Student: The target is a ParB/Sulfiredoxin domain-containing protein from Chloroflexota.

Target sequence: MKKTYIPSPEYLTSMYAKPEFKGRWVVMSKIPIDKIKVDKTLFSHQNEVNWADVKSITENFEIGAWFPIMVNPNLFLLDGQHRLAAAKKMKLKYLDVVVDNGEQPATQKDR

Starting minibinder: LRLDGLIDRLEAARTREEKRRALERLKRAYEELKRLLKEGKVPPERVAFVKAVIDTWQRVIDR

Predicted starting complex, target first:
């Protein structure tokens, strides 16, 4: 059976629910990869994909160590560009994400 | 401090020994993160995330 979703470590959700974190980072599970946006004009310094590294991630994959990528509340990628590329290469349909509710594009507020 | 690069190197490393070396680099960066946290320069959520990555990969490598 071909996998389309590989869960991240389950304890991350309860870890970020602790009061000292004030709900700023929230784990959201099983997010369709097609909804994750990359905007290199807003987040340019994360943007050089090394495809040899991507290949190696897919070949040396560890299910229990598949950590979420990081996105802002509008699902723009903040961190984890190689994990996102590897997920696409592996034909996954879903990823777990950490949403950083305190991060906005530098030039915009949605409120 | 370029944590995304260090985690990527850890995940991409091909051999157990290469992963051990990458993990040690991430552990040194984690110690710097703890200092930056005391200075208010990084969120505590990031420090906790990096510790989770370290603890998990340590167990994987030690298997």
């Amino acid at each position: 059976m071909k996998k389309t979703y590989i869960p991240s470590p389950e304890y991350l959700t309860s870890m970020y629910a602790k009061p000292e974190f004030k709900g700023r980072w929230v784990v959201m599970s099983k997010i369709p990869i097609d909804k994750i946006k990359v905007d290199k004009t807003l987040f340019s310094h994360q943007n050089e994909v090394n495809w040899a590294d991507v290949k190696s991630i897919t070949e040396n994959f560890e299910i229990g160590a598949w950590f979420p990528i990081m996105v802002n509340p509008n699902l723009f990628l903040l961190d984890g560009q190689h994990r996102l590329a590897a997920a696409k290469k592996m034909k996954l349909k879903y990823l777990d994400v950490v949403v950083d509710n305190g991060e906005q594009p530098a030039t915009q507020k949605d409120r | 401090l370029r944590l995304d690069g260090l985690i990527d190197r850890l995940e991409a490393a091909r051999t157990r020994e290469e992963k051990r070396r990458a993990l040690e680099r991430l552990k040194r960066a984690y110690e710097e993160l703890k200092r930056l946290l005391k200075e208010g320069k990084v969120p505590p959520e990031r420090v906790a995330f990096v510790k989770a990555v370290i603890d998990t990969w340590q167990r994987v490598i030690d298997r």

All structures and outcomes here are computed predictions, untested by experiment.

The first variant changes binder Phe49 to Trp and Val60 to Pro, both in helix 3. Phe49 rests against target Trp25 and Phe67 and makes a backbone hydrogen bond to Tyr16, while Val60 touches target Glu62. Does this give better predicted affinity?

Tutor: No, far poorer predicted affinity, with no reliable placement on the target. Proline may disrupt the helix, or tryptophan may be too large, but the pair cannot be separated. The starting design remains our reference.

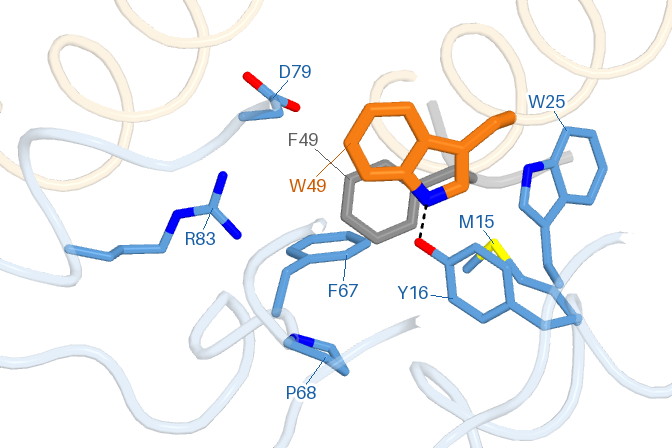
Binder Phe49 to Trp near target Tyr16, Trp25 and Phe67, with the old side chain gray, the new one orange and target residues blue. Dashes in these pictures mark polar contacts in a single prediction; only those that persist from model to model count as bonds in the text.

Student: Binder Glu11, in helix 1, touches target Ile57 and forms a salt bridge with Arg83. Is Glu11 to Arg expected to make the binder stickier?

Tutor: No, it is predicted to be much less sticky, and its binding position becomes uncertain. Reversing the charge probably turns attraction to target Arg83 into repulsion.

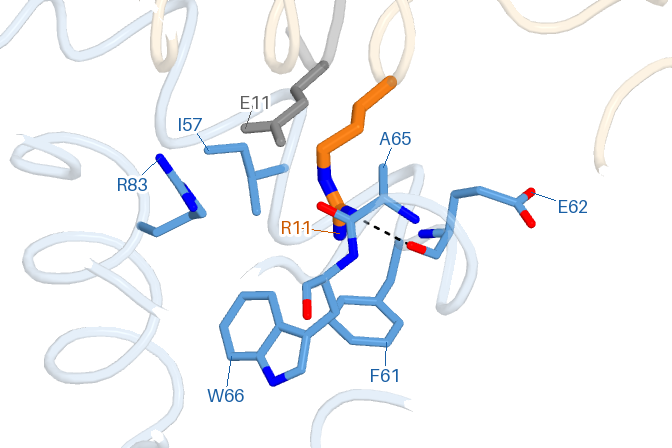
Binder Glu11 to Arg near target Ile57 and Arg83.

Student: Now take Glu11 to Asn with Pro43 to Ser, at a binder loop position lacking steady target contact. In which direction do they push predicted binding?

Tutor: Upward, in the predictions, and both enter the reference. Asn11 keeps target Ile57 but loses the salt bridge, and Ser43 grazes target Trp25. Binder Arg14 now meets target Asn60, and binder Glu45 pairs with target Arg24. The charge at position 11 seems dispensable, though either substitution could supply the gain.

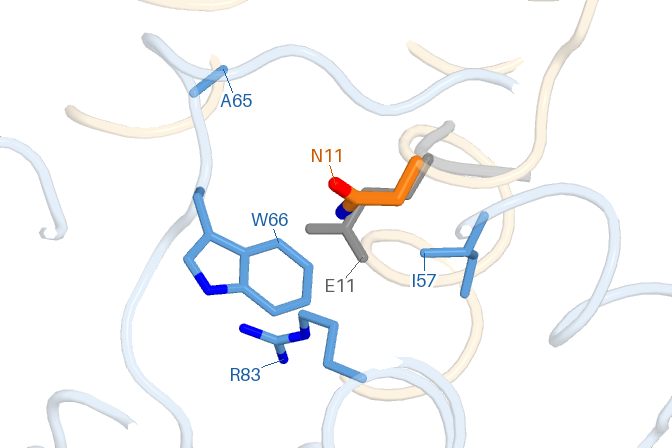
Binder Glu11 to Asn near target Ile57, Trp66 and Arg83.

Student: Binder Arg9, in helix 1, forms a salt bridge with target Asp53, and Ala48, in helix 3, sits against target Met15 and Phe21. With Arg9 to Tyr and Ala48 to Val, would we expect a poorer binder?

Tutor: Yes, a poorer one is predicted. Tyr9 has no lasting contact, and Val48 meets target Glu20 and Phe21. The binder shifts, losing hydrogen bonds to target His82 and Tyr16. The missing charge or valine's extra bulk could be responsible.

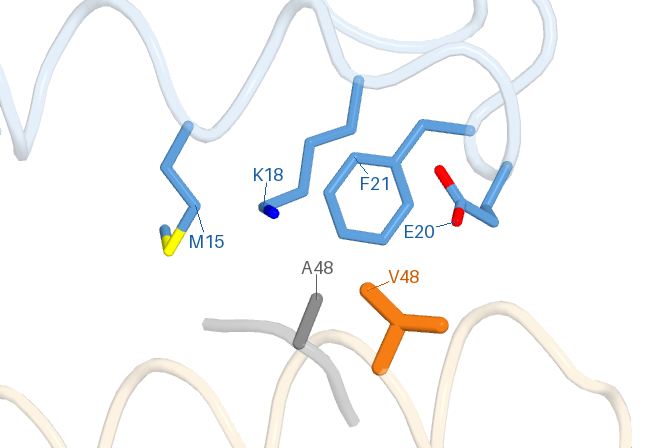
Binder Ala48 to Val near target Met15, Glu20 and Phe21.

Student: Binder Pro44, in helix 3, touches target Phe21. What is the expected outcome of Pro44 to Tyr?

Tutor: Binding is expected to improve, so Tyr44 is kept. It lies against target Glu20 and Phe21, and its ring probably covers more surface. Binder Ala52 loses target Phe67, but binder Asp8 gains target Ile57, and Asn11 gains packing and a hydrogen bond between backbones with target Phe61.

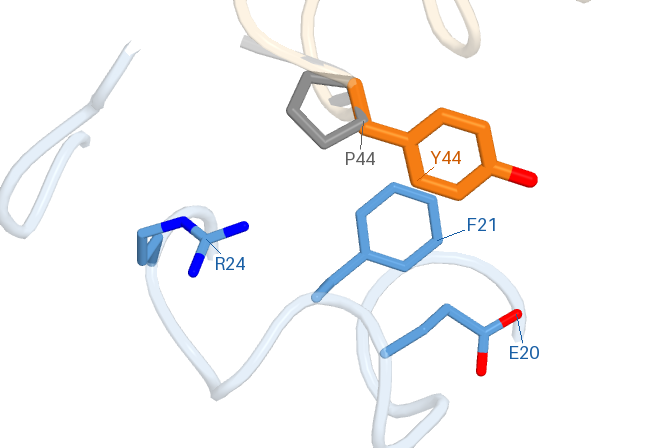
Binder Pro44 to Tyr near target Glu20 and Phe21.

Student: Next door, binder Glu45 nestles among target Tyr16, Phe21, Arg24 and Trp25, with a backbone hydrogen bond to Tyr16 and a salt bridge to Arg24. Does Glu45 to Trp give better modelled affinity?

Tutor: No, modelled affinity is far poorer, and no dependable complex emerges. Tryptophan cannot form the salt bridge and probably crowds this aromatic patch.

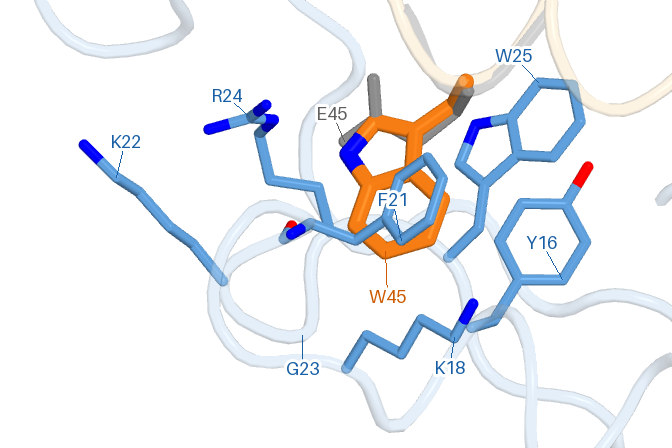
Binder Glu45 to Trp, laid onto the reference pose, near target Tyr16, Phe21, Arg24 and Trp25.

Student: Binder Ala12, in helix 1, touches target Ser56 and has a backbone hydrogen bond to Asn60. Binder Arg46, in helix 3, lies on target Trp25 and pairs with Glu103. Are Ala12 to Arg and Arg46 to Ile expected to make it stickier?

Tutor: No, predicted binding is about unchanged, and the reference stands. Arg12 adds a salt bridge to target Asp53, while Ile46 keeps target Trp25 but loses Glu103. Elsewhere, binder Asp4 gains hydrogen bonds as Asp8 and Arg9 lose salt bridges, so gains and losses may cancel.

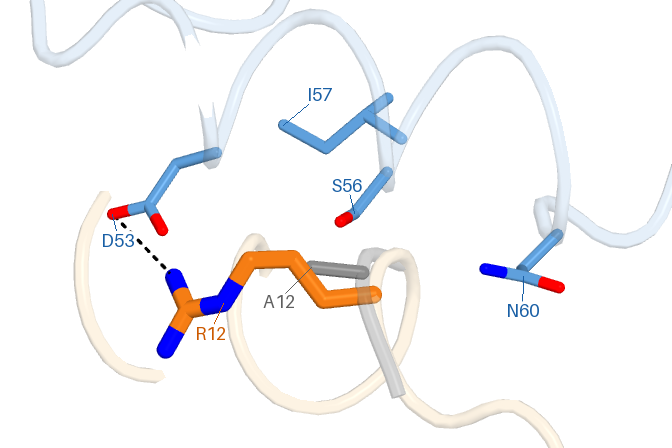
Binder Ala12 to Arg near target Asp53, Ser56 and Asn60.

Student: Binder Glu17, in helix 2, has no steady target contact, whereas Tyr44 covers target Glu20 and Phe21. Which way do Glu17 to Arg and Tyr44 to Pro push predicted binding?

Tutor: Sharply downward, as modelled. Neither new residue holds a target contact, and the binder shifts. Losing the helpful tyrosine plausibly matters, although Arg17 may contribute.

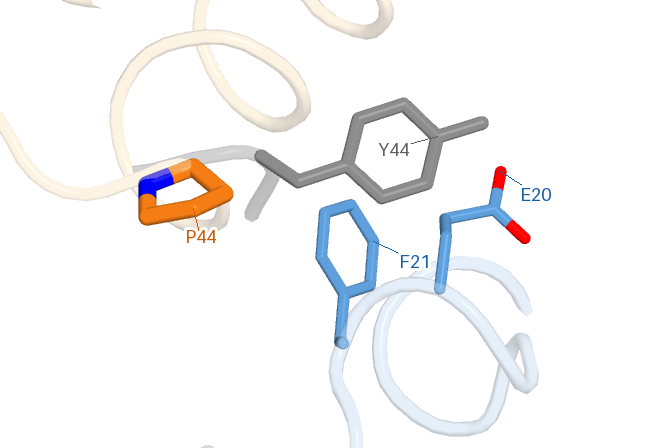
Binder Tyr44 to Pro near target Glu20 and Phe21.

Student: Binder Ala52, in helix 3, touches target Tyr11 and makes a backbone hydrogen bond to it. Suppose we change Ala52 to Arg. Is a poorer binder expected?

Tutor: Yes, a much poorer one is predicted. Arg52 reaches target Met15 and Phe21 and pairs with Glu20, but sits near the positive Lys18. The binder is displaced, suggesting that a new salt bridge cannot make up for a poor fit.

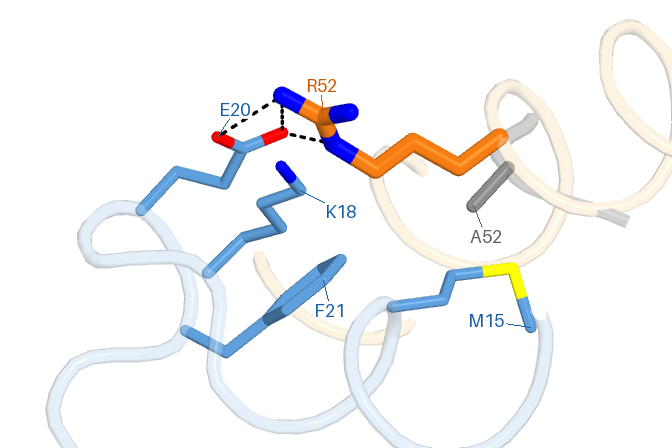
Binder Ala52 to Arg, with the old binder laid onto the new pose, near target Met15, Lys18, Glu20 and Phe21.

Student: In a binder loop, Ala13 brushes target Asn60, and Arg14 leans on that same residue. What is the expected outcome of Ala13 to Gly with Arg14 to Leu?

Tutor: Binding is expected to be severely impaired, with no trustworthy bound arrangement. Glycine may loosen the loop, or leucine may suit the polar target Asn60 poorly.

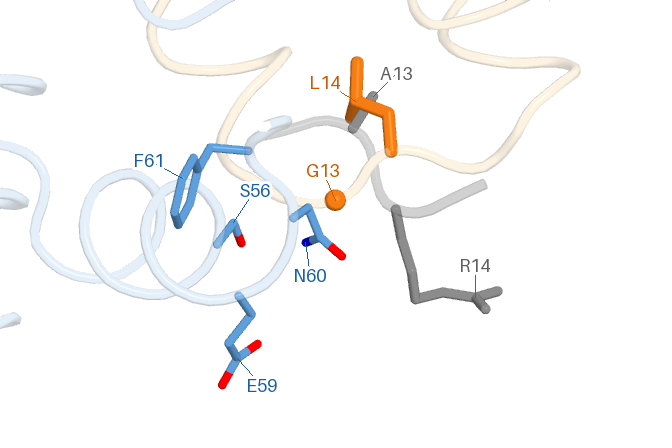
Binder Ala13 to Gly and Arg14 to Leu, laid onto the reference pose, near target Asn60.

Student: Back at binder Ala52, against target Tyr11, does Ala52 to Trp give better predicted affinity?

Tutor: No, far poorer predicted affinity, and the binder finds no clear placement. Both a charged and an aromatic replacement fare badly, which suggests that room is limited.

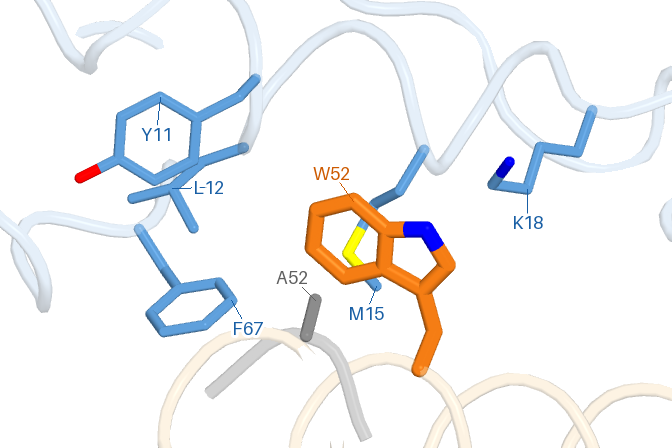
Binder Ala52 to Trp near target Tyr11, Met15 and Phe67.

Student: Binder Asp8, in helix 1, contacts target Ile57 and His82 and forms a salt bridge with Arg83. Is Asp8 to Arg expected to make the binder stickier?

Tutor: No, much less sticky in the predictions. Arg8 keeps target His82 but pairs with Asp53, and the binder moves, losing target Phe61 from Asn11 and the salt bridge from Arg9. An acid facing target Arg83 probably helps position this helix.

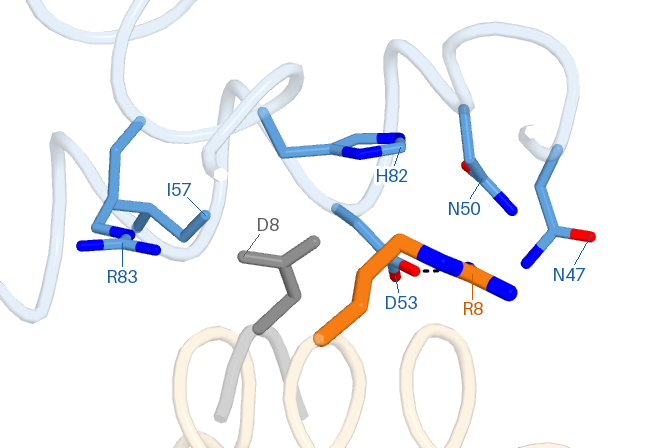
Binder Asp8 to Arg near target Asp53, His82 and Arg83.

Student: Binder Glu45 bonds to target Tyr16 and Arg24, and Val53, also in helix 3, rests on target Phe67. In which direction do Glu45 to Leu and Val53 to Tyr push computed binding?

Tutor: Computed binding goes steeply downward. Leu45 still touches target Phe21, Arg24 and Trp25 but loses both polar bonds, while Tyr53 stays on target Phe67. The nearby binder loop also releases target Glu103 and Ala106. Packing alone may not replace glutamate, though tyrosine's bulk could also hurt.

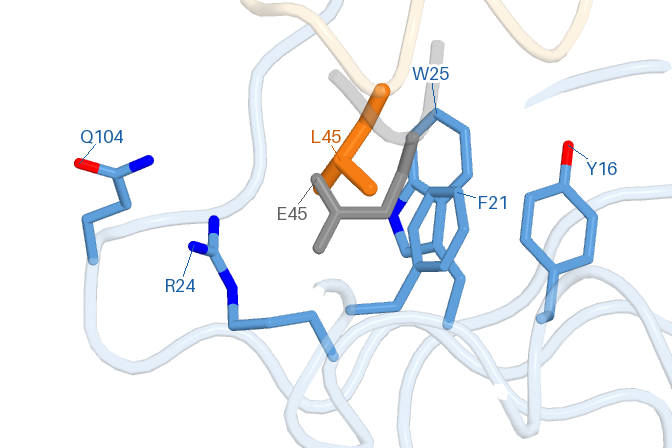
Binder Glu45 to Leu near target Tyr16, Phe21, Arg24 and Trp25.

Student: Binder Asp4, in helix 1, only skims target Asp79, and Val50, in helix 3, has no regular target contact. With Asp4 to Gly and Val50 to Ala, would we expect a poorer binder?

Tutor: No, a better one is predicted, and both join the reference. Gly4 makes a backbone hydrogen bond to target Asp79, while Ala50 remains without a steady partner. Removing an acid beside another acid may ease the approach, but neither substitution is tried alone.

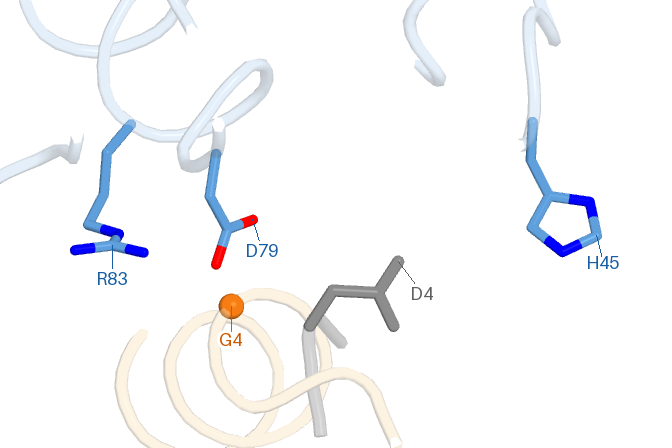
Binder Asp4 to Gly near target Asp79 and Arg83.

Student: Binder Arg46 still engages target Trp25 and Glu103, and Val53 touches target Phe67. What is the expected outcome of Arg46 to Ile with Val53 to Trp?

Tutor: Predicted binding is greatly impaired, with no convincing docked structure. Ile46 is tolerated in the earlier pairing with Arg12, so suspicion falls on bulk at position 53, though that is unproven.

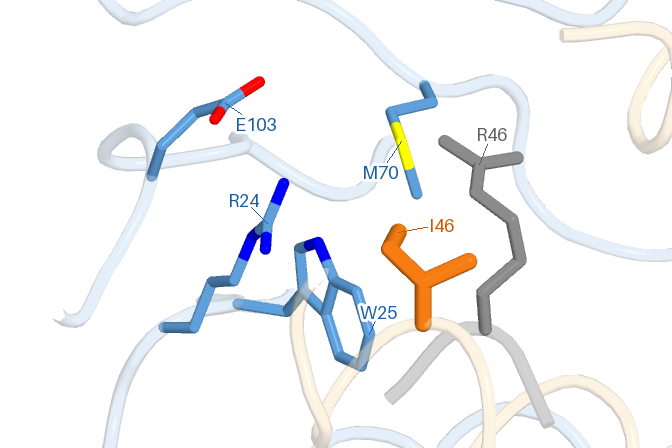
Binder Arg46 to Ile near target Trp25 and Glu103.

Student: Binder Gly4 has that backbone hydrogen bond to target Asp79. Does Gly4 to Lys give better modelled affinity?

Tutor: No, far poorer modelled affinity. Lys4 only grazes target Leu78 and Asp79, and the binder shifts, separating Asn11 from target Phe61. Small size seems to matter more here than complementary charge.

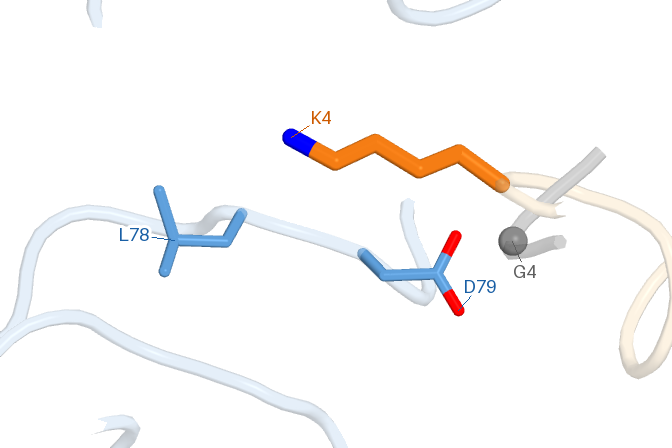
Binder Gly4 to Lys, with the old binder laid onto the new pose, near target Leu78 and Asp79.

Student: Binder Glu45 and Arg46 pair with target Arg24 and Glu103, respectively. Are Glu45 to Lys and Arg46 to Lys expected to make it stickier?

Tutor: No, it is predicted to be far less sticky. Lys45 touches target Phe21 and Trp25 and pairs with Asp100, while Lys46 merely brushes target Trp25 and Asp110. Losing both original salt bridges, along with loop contacts to target Glu103 and Ala106, probably outweighs the new pairing.

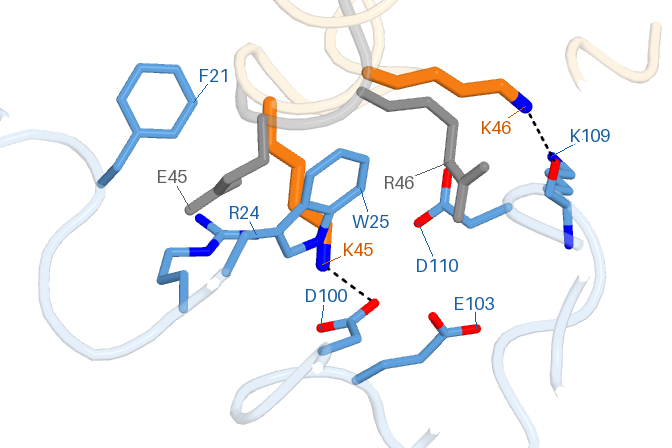
Binder Glu45 to Lys and Arg46 to Lys near target Arg24, Trp25, Asp100 and Glu103.

Student: Binder Asn11 touches target Ile57 and Phe61, bonding backbone to backbone with the latter. Binder Lys19, in helix 2, hydrogen-bonds to the backbone of target Asn60. Which way do Asn11 to Met and Lys19 to Glu push predicted binding?

Tutor: Strongly downward, by prediction. Met11 lies against target Ile57, Trp66 and Arg83 but loses Phe61. Glu19 has no stable contact, and binder Ala12 lets go of target Ser56 and Asn60. Either substitution could be undoing these hydrogen bonds.

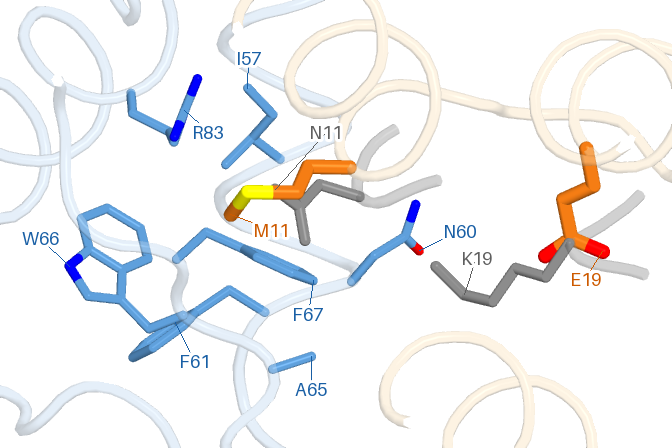
Binder Asn11 to Met and Lys19 to Glu near target Ile57, Asn60, Phe61 and Trp66.

Student: Which design is best overall?

Tutor: The one carrying Asp4 to Gly, Glu11 to Asn, Pro43 to Ser, Pro44 to Tyr and Val50 to Ala. It is predicted to bind far better than the start, with a confidently modelled interface.

Final sequence: LRLGGLIDRLNAARTREEKRRALERLKRAYEELKRLLKEGKVSYERVAFAKAVIDTWQRVIDR

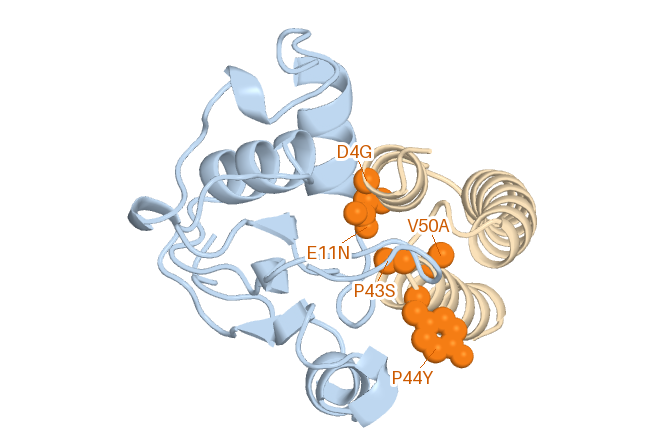
The final complex, with the target pale blue, the binder pale orange and side chains that differ from the start as orange spheres.

Student: So what does this target want from a binder?

Tutor: The predictions favor a helix 3 fitted closely to the target's aromatic residues. That means tyrosine at binder position 44 against target Phe21, the only gain traced to a single substitution, with glutamate at 45 and arginine at 46 facing target Arg24 and Glu103. Binder Phe49 and Val53 cover target Phe67, and position 52 does best small, as perhaps does 48.

In helix 1, they favor glycine at 4 beside target Asp79, an acid at 8 facing target Arg83, and asparagine at 11 against target Ile57 and Phe61. Binder Arg14 and Lys19 seem worth keeping near target Asn60.

They disfavor positive side chains at binder positions 4, 8 and 11, and bulky replacements at 45 and 52. Large aromatics at 53 and proline late in helix 3 also look best avoided, though that evidence comes only from paired substitutions.